Sequence changes in an antibody Fv modelled against bacterial ATP synthase subunit delta

The target is bacterial ATP synthase subunit delta: MIELSPLARPYAKAIFSAALDAGNHEIVAKDLALLSVLSQTQEVSRLIEDPELSKDKIAQTIIGLADGEVDKLANKMLELLADNKRLNLIEAINTSYQELLEQHNNTSSIVVNVANLPSEDNKNMIIEKLLSEHGEGSNIEFSEDPSIMGGLSIKIGDETLDLSIRGKVKKLVNQLNF

The starting Fv, numbered sequentially along each chain, is: VH: QVQLQESGPGLVKPSETLSLTCTVSGFSVDDYNLHWVRQAPGKGLEWLGVIAPLSVAFYNTPFTSRLTISVDTSKNQFSLKLSSVTAADTAVYYCARSGNSALDHWGQGTLVTVSS VL: EIVLTQSPDFQSVTPKEKVTITCRASQSIDTKLHWYQQKPDQSPKLLIKHASTLMSGIPSRFSGSGSGTDFTLTINSLEAEDAATYYCQQRDPIRSTFGQGTKLEIK

Structure prediction before any mutation:
């Protein structure tokens, strides 16, 4: 039995980030939920699993069943999944996307573990960067852990930090001379 | 010049299978979602089902055991078969087309009477 | 199953009056609601798609509005040829349903 969530997560993160930039992340969420429902029907699932059918035709059939128009990002996702023969990931992508949306909308606890607590000015700079990259509704707490040998460790809720966020924050910390 | 036209027998005996064909022109049956809708005399519209490209069909819940919708791309036609009919199946039957769930083109309808 | 309930079932109307027909969905369908006109002995005709988009060739006296669960079809100045039965329709996400219909007759 193969877990699909690790395969789907990169797609979900990419489309969520693009949807945030475009300001349509809730529209995309509705489209992905609908595509997920359609993909789980026996009729569509059999199409997705048929190795003789054109994956592009299957994707267009699904779009047609989803009221004929989905957001450009959802449509592009289906085209990419068809090209990569991964249309079976639609449900897992929706699940991961909805989790990202919930975290974005809800206040999430972000814990910044540092060897020494930064000054208030440095805390505010780190807070500002984290809010700009993660979302304005986040709660950010600093925790001192002397066992950390330089730099910092960032934990968001109970999940691993996205590599792109971690990299951006790491650059800021380096500039602040921890 | 998008056109749809229903054809088939106007009288069907109880317990038999109602069979209708919709002939289309001005578009290909494998490019659009294609619907059957019926209307009992003096009553409202009742959606029966849809067939999408690649012969993906969905039916209204009461009809899932009795209804089959199919496509013949070589004749540019799609068809309805409703088994085990009763007098309650007496209606005008319409075929229709959609691209975005709205039924933008309709056939003229054909009356089917279920009677002994 | 999403149920569409139209109001009124029947209305006797005078030409030039403003007529309002409502359609209520049992749960939110966003703006995915369509309106049809059916004259006696004719096929239904799509008037308005997606709650408010007037189809080409439909007189501008027809308009639609609403989102979520409550939708309205308006005929701003009724004409005699508007005597017909009107249906709303939606798709949940696979199965389509129609409202029960609203019949307009001329006084």
């Amino acid at each position: 039995m193969i877990e699909l969530s690790p395969l789907a997560r990169p797609y979900a993160k990419a489309i969520f980030s693009a949807a945030l930039d475009a300001g349509n992340h809730e529209i995309v969420a509705k489209d992905l939920a609908l595509l997920s429902v359609l993909s789980q029907t026996q009729e569509v699932s059999r199409l997705i699993e048929d190795p003789e059918l054109s994956k592009d035709k299957i994707a267009q059939t699904i779009i047609g069943l989803a009221d004929g128009e989905v957001d450009k990002l959802a449509n592009k996702m289906l085209e990419l999944l068809a090209d990569n023969k991964r249309l079976n990931l639609i449900e897992a992508i929706n699940t991961s996307y909805q989790e990202l949306l919930e975290q974005h909308n809800n206040t999430s606890s972000i814990v910044v573990n540092v060897a020494n607590l930064p000054s208030e000015d440095n805390k505010n700079m780190i807070i500002e960067k984290l809010l700009s990259e993660h979302g304005e509704g986040s709660n950010i707490e600093f925790s001192e852990d002397p066992s950390i040998m330089g730099g910092l460790s960032i934990k968001i809720g109970d999940e691993t930090l996205d590599l792109s966020i971690r990299g951006k924050v790491k650059k800021l910390v380096n500039q602040l001379n921890f | 010049q998008v056109q749809l036209q229903e054809s088939g027998p106007g009288l069907v005996k109880p317990s038999e299978t109602l069979s209708l064909t919709c002939t289309v022109s001005g578009f290909s049956v494998d490019d659009y979602n294609l619907h059957w809708v019926r209307q009992a005399p003096g009553k409202g519209l009742e959606w029966l089902g849809v067939i999408a490209p690649l012969s993906v069909a969905f039916y209204n819940t009461p009809f899932t055991s009795r209804l089959t919708i199919s496509v013949d791309t070589s004749k540019n036609q799609f068809s309805l078969k409703l088994s085990s009919v009763t007098a309650a199946d007496t209606a005008v039957y319409y075929c229709a087309r959609s691209g975005n769930s709205a039924l933008d083109h309709w056939g003229q309808g054909t009356l089917v009477t279920v009677s002994s | 199953e999403i149920v569409l309930t139209q109001s009124p079932d029947f209305q006797s109307v005078t030409p030039k009056e403003k007529v309002t027909i409502t359609c209520r969905a049992s749960q939110s369908i966003d703006t995915k609601l369509h309106w049809y006109q059916q004259k006696p002995d004719q096929s239904p005709k799509l008037l308005i798609k997606h709650a408010s988009t007037l189809m080409s060739g439909i007189p501008s006296r027809f308009s639609g509005s609403g989102s979520g669960t409550d939708f309205t079809l308006t005929i701003n100045s009724l004409e005699a040829e508007d005597a017909a039965t009107y249906y709303c329709q939606q798709r949940d996400p696979i199965r389509s349903t129609f409202g029960q219909g609203t019949k307009l007759e001329i006084k």

All structures, and every judgement that a change strengthens, weakens or maintains binding, come from computation rather than measurement.

Candidate 1 changes L to W at VH position 54, N to K at VH 100, R to L at VL 91 and P to V at VL 93. VH L54 rests against target L47, L53, K57 and I58, and VH N100 grazes target D67 and G68. VL R91 hydrogen-bonds to the target L65 backbone and lies against D67, while VL P93 meets target L34. The candidate is predicted to bind far more weakly, so the starting Fv remains the parent sequence. No reliable complex emerges, which leaves the cause uncertain.

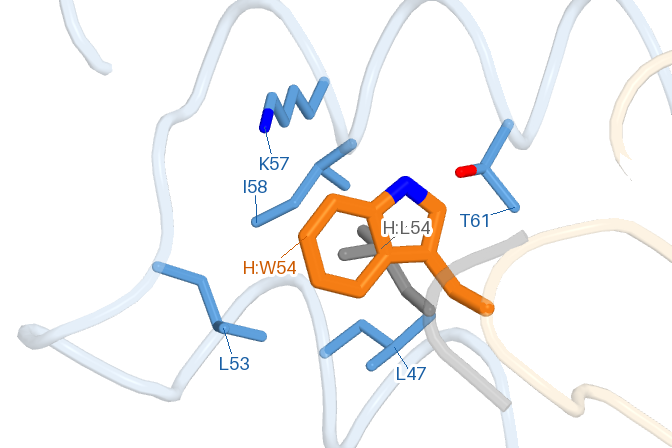
L to W at VH position 54, with the old side chain gray, the new one orange and target L47, L53, K57, I58 and T61 blue. The close-ups each come from a single predicted structure, whose polar contacts are dashed; the text follows the consensus of the predictions, so the two can differ.

Candidate 2 changes VH alone: D to W at position 30, F to P at 58, G to F at 99 and N to I at 100. The VH D30 backbone hydrogen-bonds to target K57, VH F58 covers target T41, E43 and L65, and VH G99 and N100 skim the surface around target G68. These changes are expected to reduce affinity sharply. The Fv cannot be placed with confidence, though losing the aromatic ring at VH 58 may contribute.

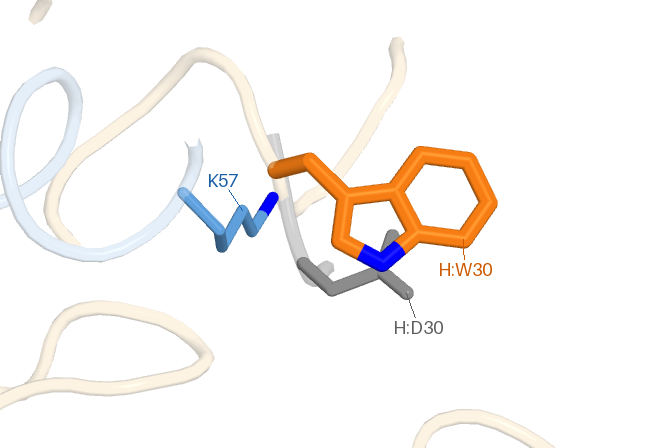
D to W at VH position 30 beside target K57, with the candidate laid onto the parent pose.

Candidate 3 changes N to Y at VH position 33 and R to S at VL 91, residues that hydrogen-bond to the target backbone at G64 and L65, respectively. The pair is predicted to diminish binding greatly. VH Y33 bonds to the target T61 backbone and lies over G64 and L65, while VH A52 loses target L65 and VL S91 only brushes target D67. Serine is probably too short to replace arginine, and tyrosine may crowd its neighbours.

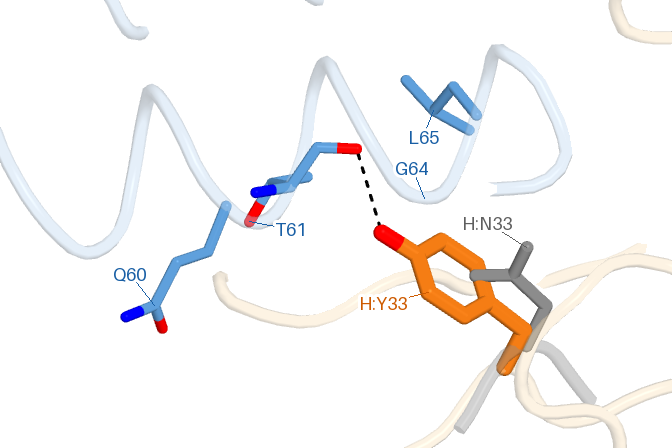
N to Y at VH position 33, with target Q60, T61, G64 and L65.

Candidate 4 combines L to I at VH position 54 with H to K at VL 50, R to W at VL 91 and P to S at VL 93. VH L54 occupies the patch around target L47, VL H50 hydrogen-bonds to target D67, VL R91 engages target L65 and D67, and VL P93 touches target L34. Predicted binding is essentially unchanged, and the parent sequence stays. VH I54 keeps most of the patch, VL K50 forms a salt bridge with target E69, and VL W91 covers target L65 and D67. VL S93 now bonds to the target L65 backbone, perhaps compensating for the missing arginine.

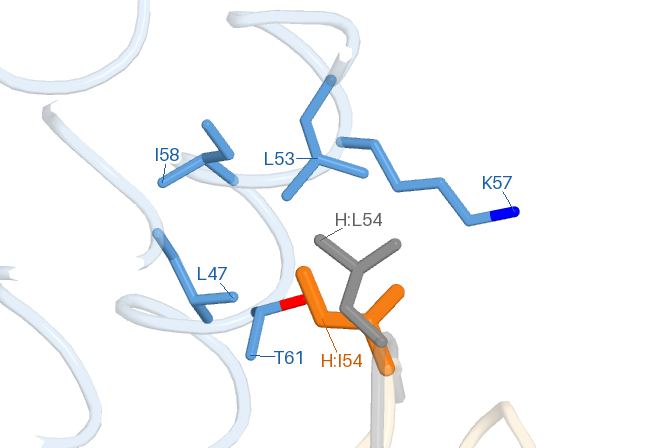
L to I at VH position 54, among target L47, L53, K57, I58 and T61.

Candidate 5 changes N to Y at VH position 33 and R to I at VL 91, again replacing the partners of the target G64 and L65 backbone. It is predicted to bind more weakly. The tyrosine sits as before, VL I91 leans on target D67, and the backbone bond from VH S101 to that aspartate disappears. The setback is smaller than in candidate 3, which differs only at VL 91, suggesting that isoleucine fills this space better than serine.

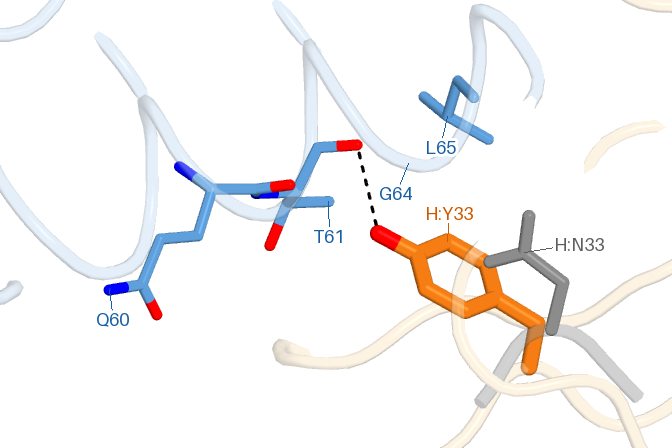
N to Y at VH position 33, near target Q60, T61, G64 and L65.

Candidate 6 changes, in VH, D to M at position 31, F to Y at 58, N to H at 100 and S to H at 101. VH D31 grazes target K57, VH F58 covers target T41, E43 and L65, VH N100 skims target D67 and G68, and VH S101 hydrogen-bonds to target D67. The set is expected to reduce affinity severely. Without a dependable model of the complex, no single change can be blamed.

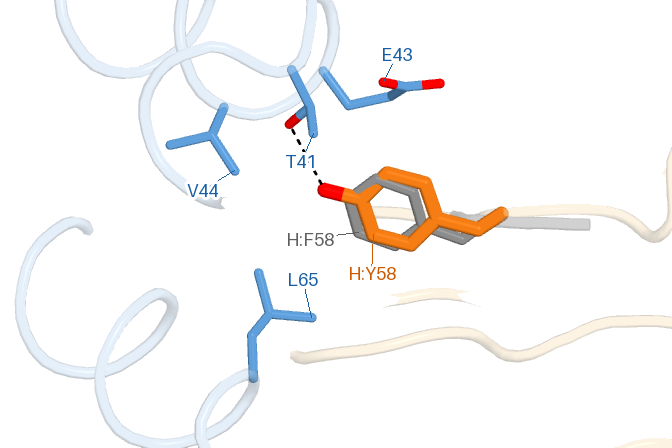
F to Y at VH position 58, with target T41, E43, V44 and L65.

Candidate 7 changes G to D at VH position 99 and D to E at VL 30. The glycine lightly touches target G64 and G68, and VL D30 forms a salt bridge with target K30. Affinity is expected to stay about level, and neither change is kept. VH D99 finds no lasting partner and VL E30 scarcely reaches target K30, which suggests that this salt bridge contributes little.

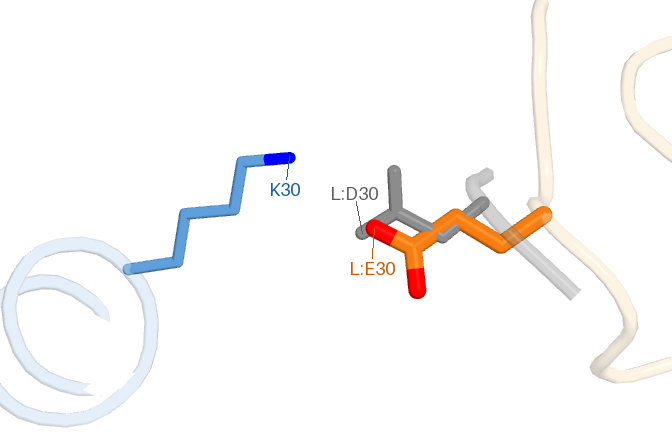
D to E at VL position 30, beside target K30.

Candidate 8 changes V to I at VH position 56, which contacts target E43 and L47, and S to G at VH 101, which bonds to target D67 through both backbone and side chain. It is predicted to bind more tightly and becomes the parent sequence. VH I56 additionally reaches target T61 and VH G101 keeps the backbone bond, although the salt bridge to target K30 lapses. The extra carbon of isoleucine may improve the fit against the helical surface, but the glycine could also help.

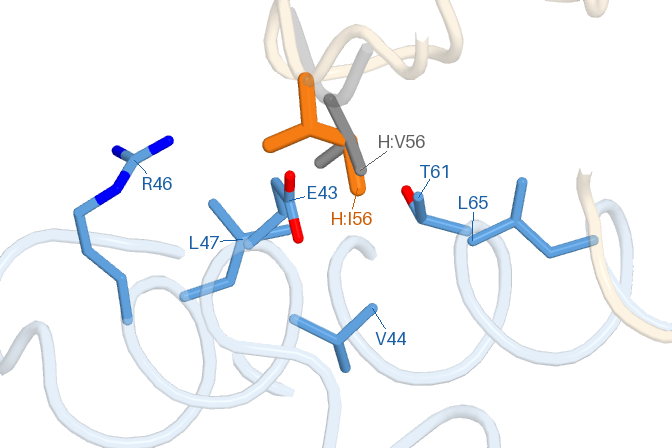
V to I at VH position 56, with target E43, V44, R46, L47, T61 and L65.

Candidate 9 changes N to G at VH position 100 and R to K at VL 91. In the current parent, VH N100 grazes target D67, while VL R91 forms a salt bridge with it and bonds to the target L65 and A66 backbone. The changes are predicted to boost binding, and both are carried forward. VL K91 retains the salt bridge and the bond to target L65, and VH G100 only skims target D67 and E69. Lysine preserves a charge suited to this acidic loop, but the contacts do not explain the gain.

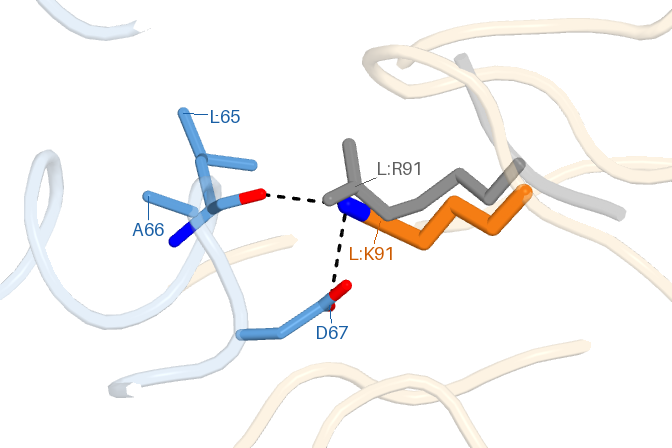
R to K at VL position 91, with target L65, A66 and D67.

Candidate 10 changes D to N at VH position 30, L to Y at VH 54, K to G at VL 32 and I to N at VL 94. VH D30 pairs with target K57, VH L54 fills the patch around target L47, VL K32 brushes target L34, and VL I94 rests on target L38. This candidate is predicted to bind much more weakly. Its placement is unreliable, but more polar side chains at VH 54 and VL 94 plausibly suit those leucines poorly.

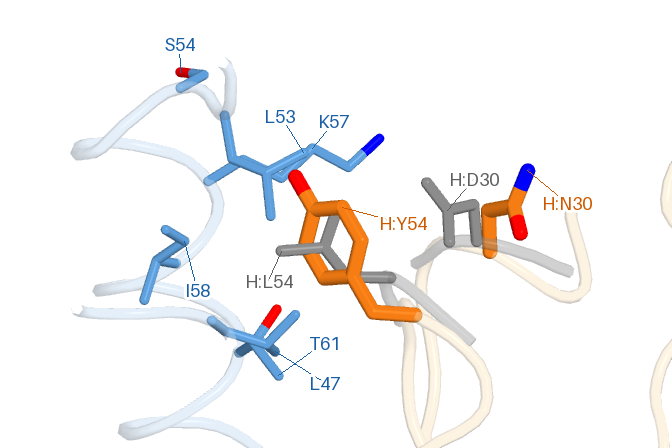
L to Y at VH position 54 and D to N at VH 30, with target L47, L53, S54, K57, I58 and T61.

Candidate 11 changes P to T at VH position 53 and P to W at VL 93. Both prolines make glancing contacts, the former with target K57 and T61, the latter with target L34, V37, L38 and L65. The pair is expected to reduce affinity. VH T53 hydrogen-bonds to target T61 and VL W93 spreads over target V37, L38 and T41, while VH D30 and D31 lose their salt bridges to target K57. Tryptophan may be too bulky here, although the contacts give no clear cause.

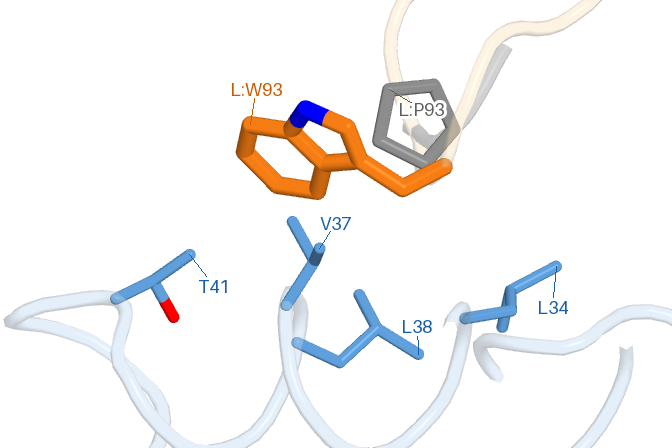
P to W at VL position 93, with target L34, V37, L38 and T41.

Candidate 12 changes A to V at VH position 52, L to Y at VH 54, G to N at VH 101 and K to M at VL 91. VH A52 touches target L65, VH L54 sits by target L47 and K57, and VH G101 and VL K91 both hold target D67. The combination is predicted to diminish binding substantially. The Fv shifts, leaving VH Y54 in faint contact with target K57 and VL M91 without a stable partner. Losing both the leucine's fit and the lysine's charge is a likely cause.

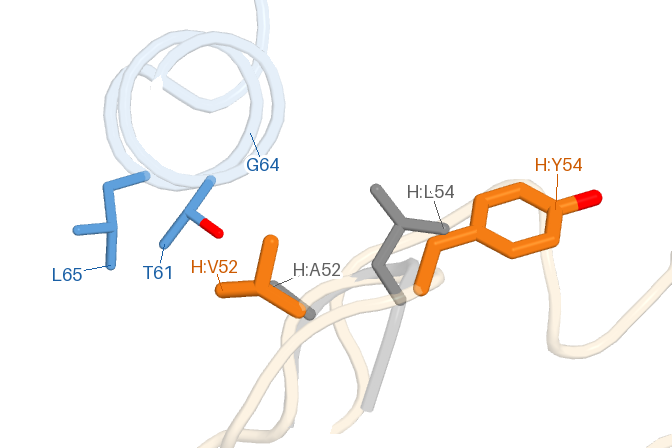
L to Y at VH position 54 and A to V at VH 52, near target T61, G64 and L65, with the parent laid onto the new pose.

Candidate 13 changes G to R at VH position 100, which skims target D67 and E69, and P to A at VL 93, loosely set against target L34, V37, L38 and L65. It is predicted to bind more weakly. VH R100 bonds to the target G68 backbone, VL A93 remains loosely engaged, and VL H50 loses contact with target E69. Arginine may disturb the fit at the acidic loop, while alanine adds no hydrophobic contact.

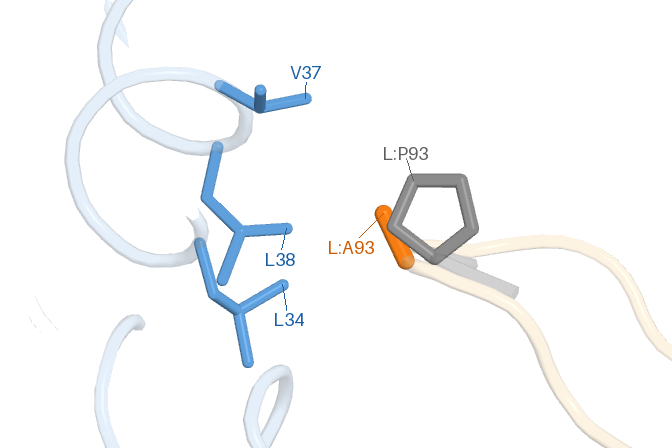
P to A at VL position 93, with target L34, V37 and L38.

Candidate 14 changes A to G at VH position 52, P to R at VH 53, G to H at VH 100 and P to I at VL 93. VH A52 rests on target L65, whereas the others graze the target around T61, D67 and L38, respectively. Together the changes are expected to enhance affinity, and all enter the parent sequence. VL I93 settles against target L34, V37 and L38, and VH R53 lies along target Q60 and T61. VH H100 bonds to the target D67 and G68 backbone, and VH I56 gains target V44 and L65. Better hydrophobic contact may outweigh the lost alanine contact and the lost salt bridges to target K57, though no change is tested alone.

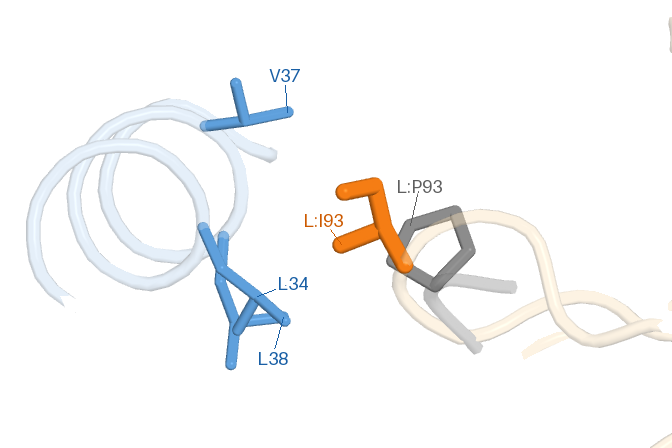
P to I at VL position 93, with target L34, V37 and L38.

Candidate 15 changes R to Q at VH position 53, which lies along target Q60 and T61, and H to G at VH 100, which bonds to target D67 and G68. It is predicted to bind about as tightly as the parent sequence, which is retained. VH Q53 still touches target T61 and bonds to the Q60 backbone, while VH G100 keeps the backbone bond to target D67. Neither replaced side chain seems essential, so the preceding gain may owe more to VL I93 or VH G52.

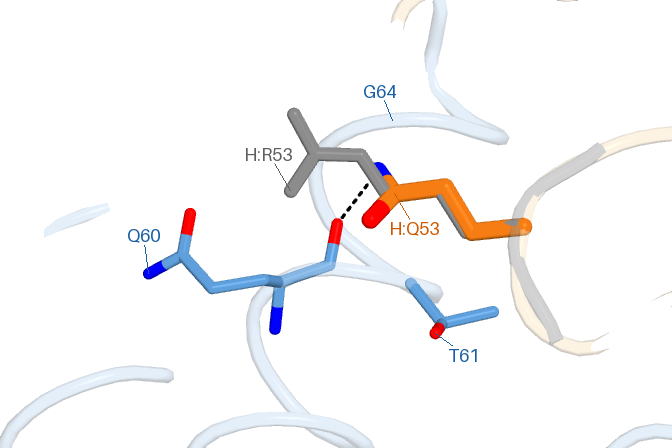
R to Q at VH position 53, with target Q60, T61 and G64.

Candidate 16 changes K to H at VL position 91 and I to L at VL 94. The lysine now bonds to the target L65 backbone and forms a salt bridge with target E69, and the isoleucine contacts target L65. The changes are predicted to diminish binding drastically. VL H91 makes no persistent contact, VL L94 meets target T41 instead, and VL I93 trades target V37 for L65 and A66. Histidine, shorter and mostly neutral, probably cannot replace lysine, though the rearranged hydrophobic contacts may also matter.

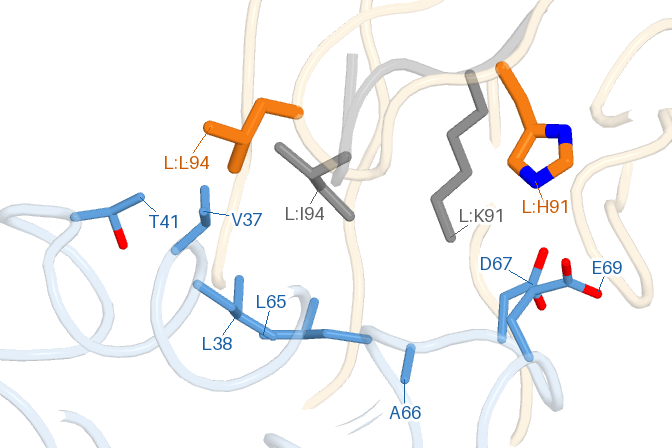
K to H at VL position 91 and I to L at VL 94, with target V37, L38, T41, L65, A66, D67 and E69.

The best design is candidate 14, which is predicted to bind far more tightly than the starting Fv. It has acquired VH G52, R53, I56, H100 and G101 and VL K91 and I93, and its sequence is: VH: QVQLQESGPGLVKPSETLSLTCTVSGFSVDDYNLHWVRQAPGKGLEWLGVIGRLSIAFYNTPFTSRLTISVDTSKNQFSLKLSSVTAADTAVYYCARSGHGALDHWGQGTLVTVSS VL: EIVLTQSPDFQSVTPKEKVTITCRASQSIDTKLHWYQQKPDQSPKLLIKHASTLMSGIPSRFSGSGSGTDFTLTINSLEAEDAATYYCQQKDIIRSTFGQGTKLEIK

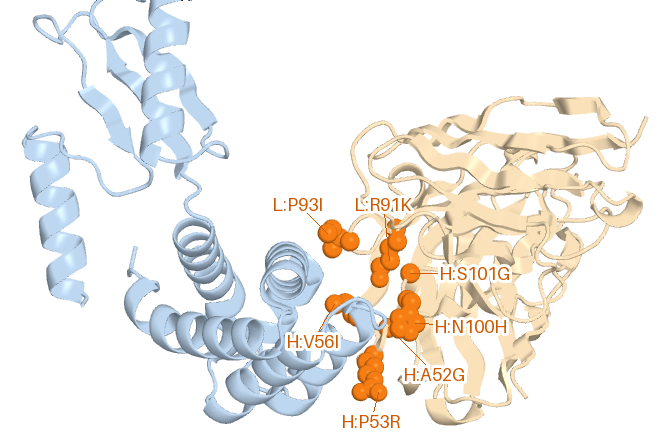
The final complex, with the target pale blue, the Fv pale orange and side chains that differ from the start as orange spheres.

Against the target's helices, the predictions favor hydrophobic side chains, mostly of moderate size. These are VH L54 and I56 around target L47, the ring of VH F58 over target T41, E43 and L65, VL I93 on target L34, V37 and L38, and VL I94 on target L65. Along target G64 to E69, they favor hydrogen bonds from VH N33, VH S98 and the backbone of VH 100 and 101, together with a long, positive side chain at VL 91. VH 53 and 100 allow some variety, and salt bridges to target K30 and K57 appear dispensable.

The predictions disfavor large aromatic residues at VH 33, VH 54 and VL 93. They also disfavor removing the charge at VL 91, which is tolerated only in a candidate where other residues engage target E69 and the L65 backbone. Because every candidate combines changes, these preferences for individual positions remain inferences.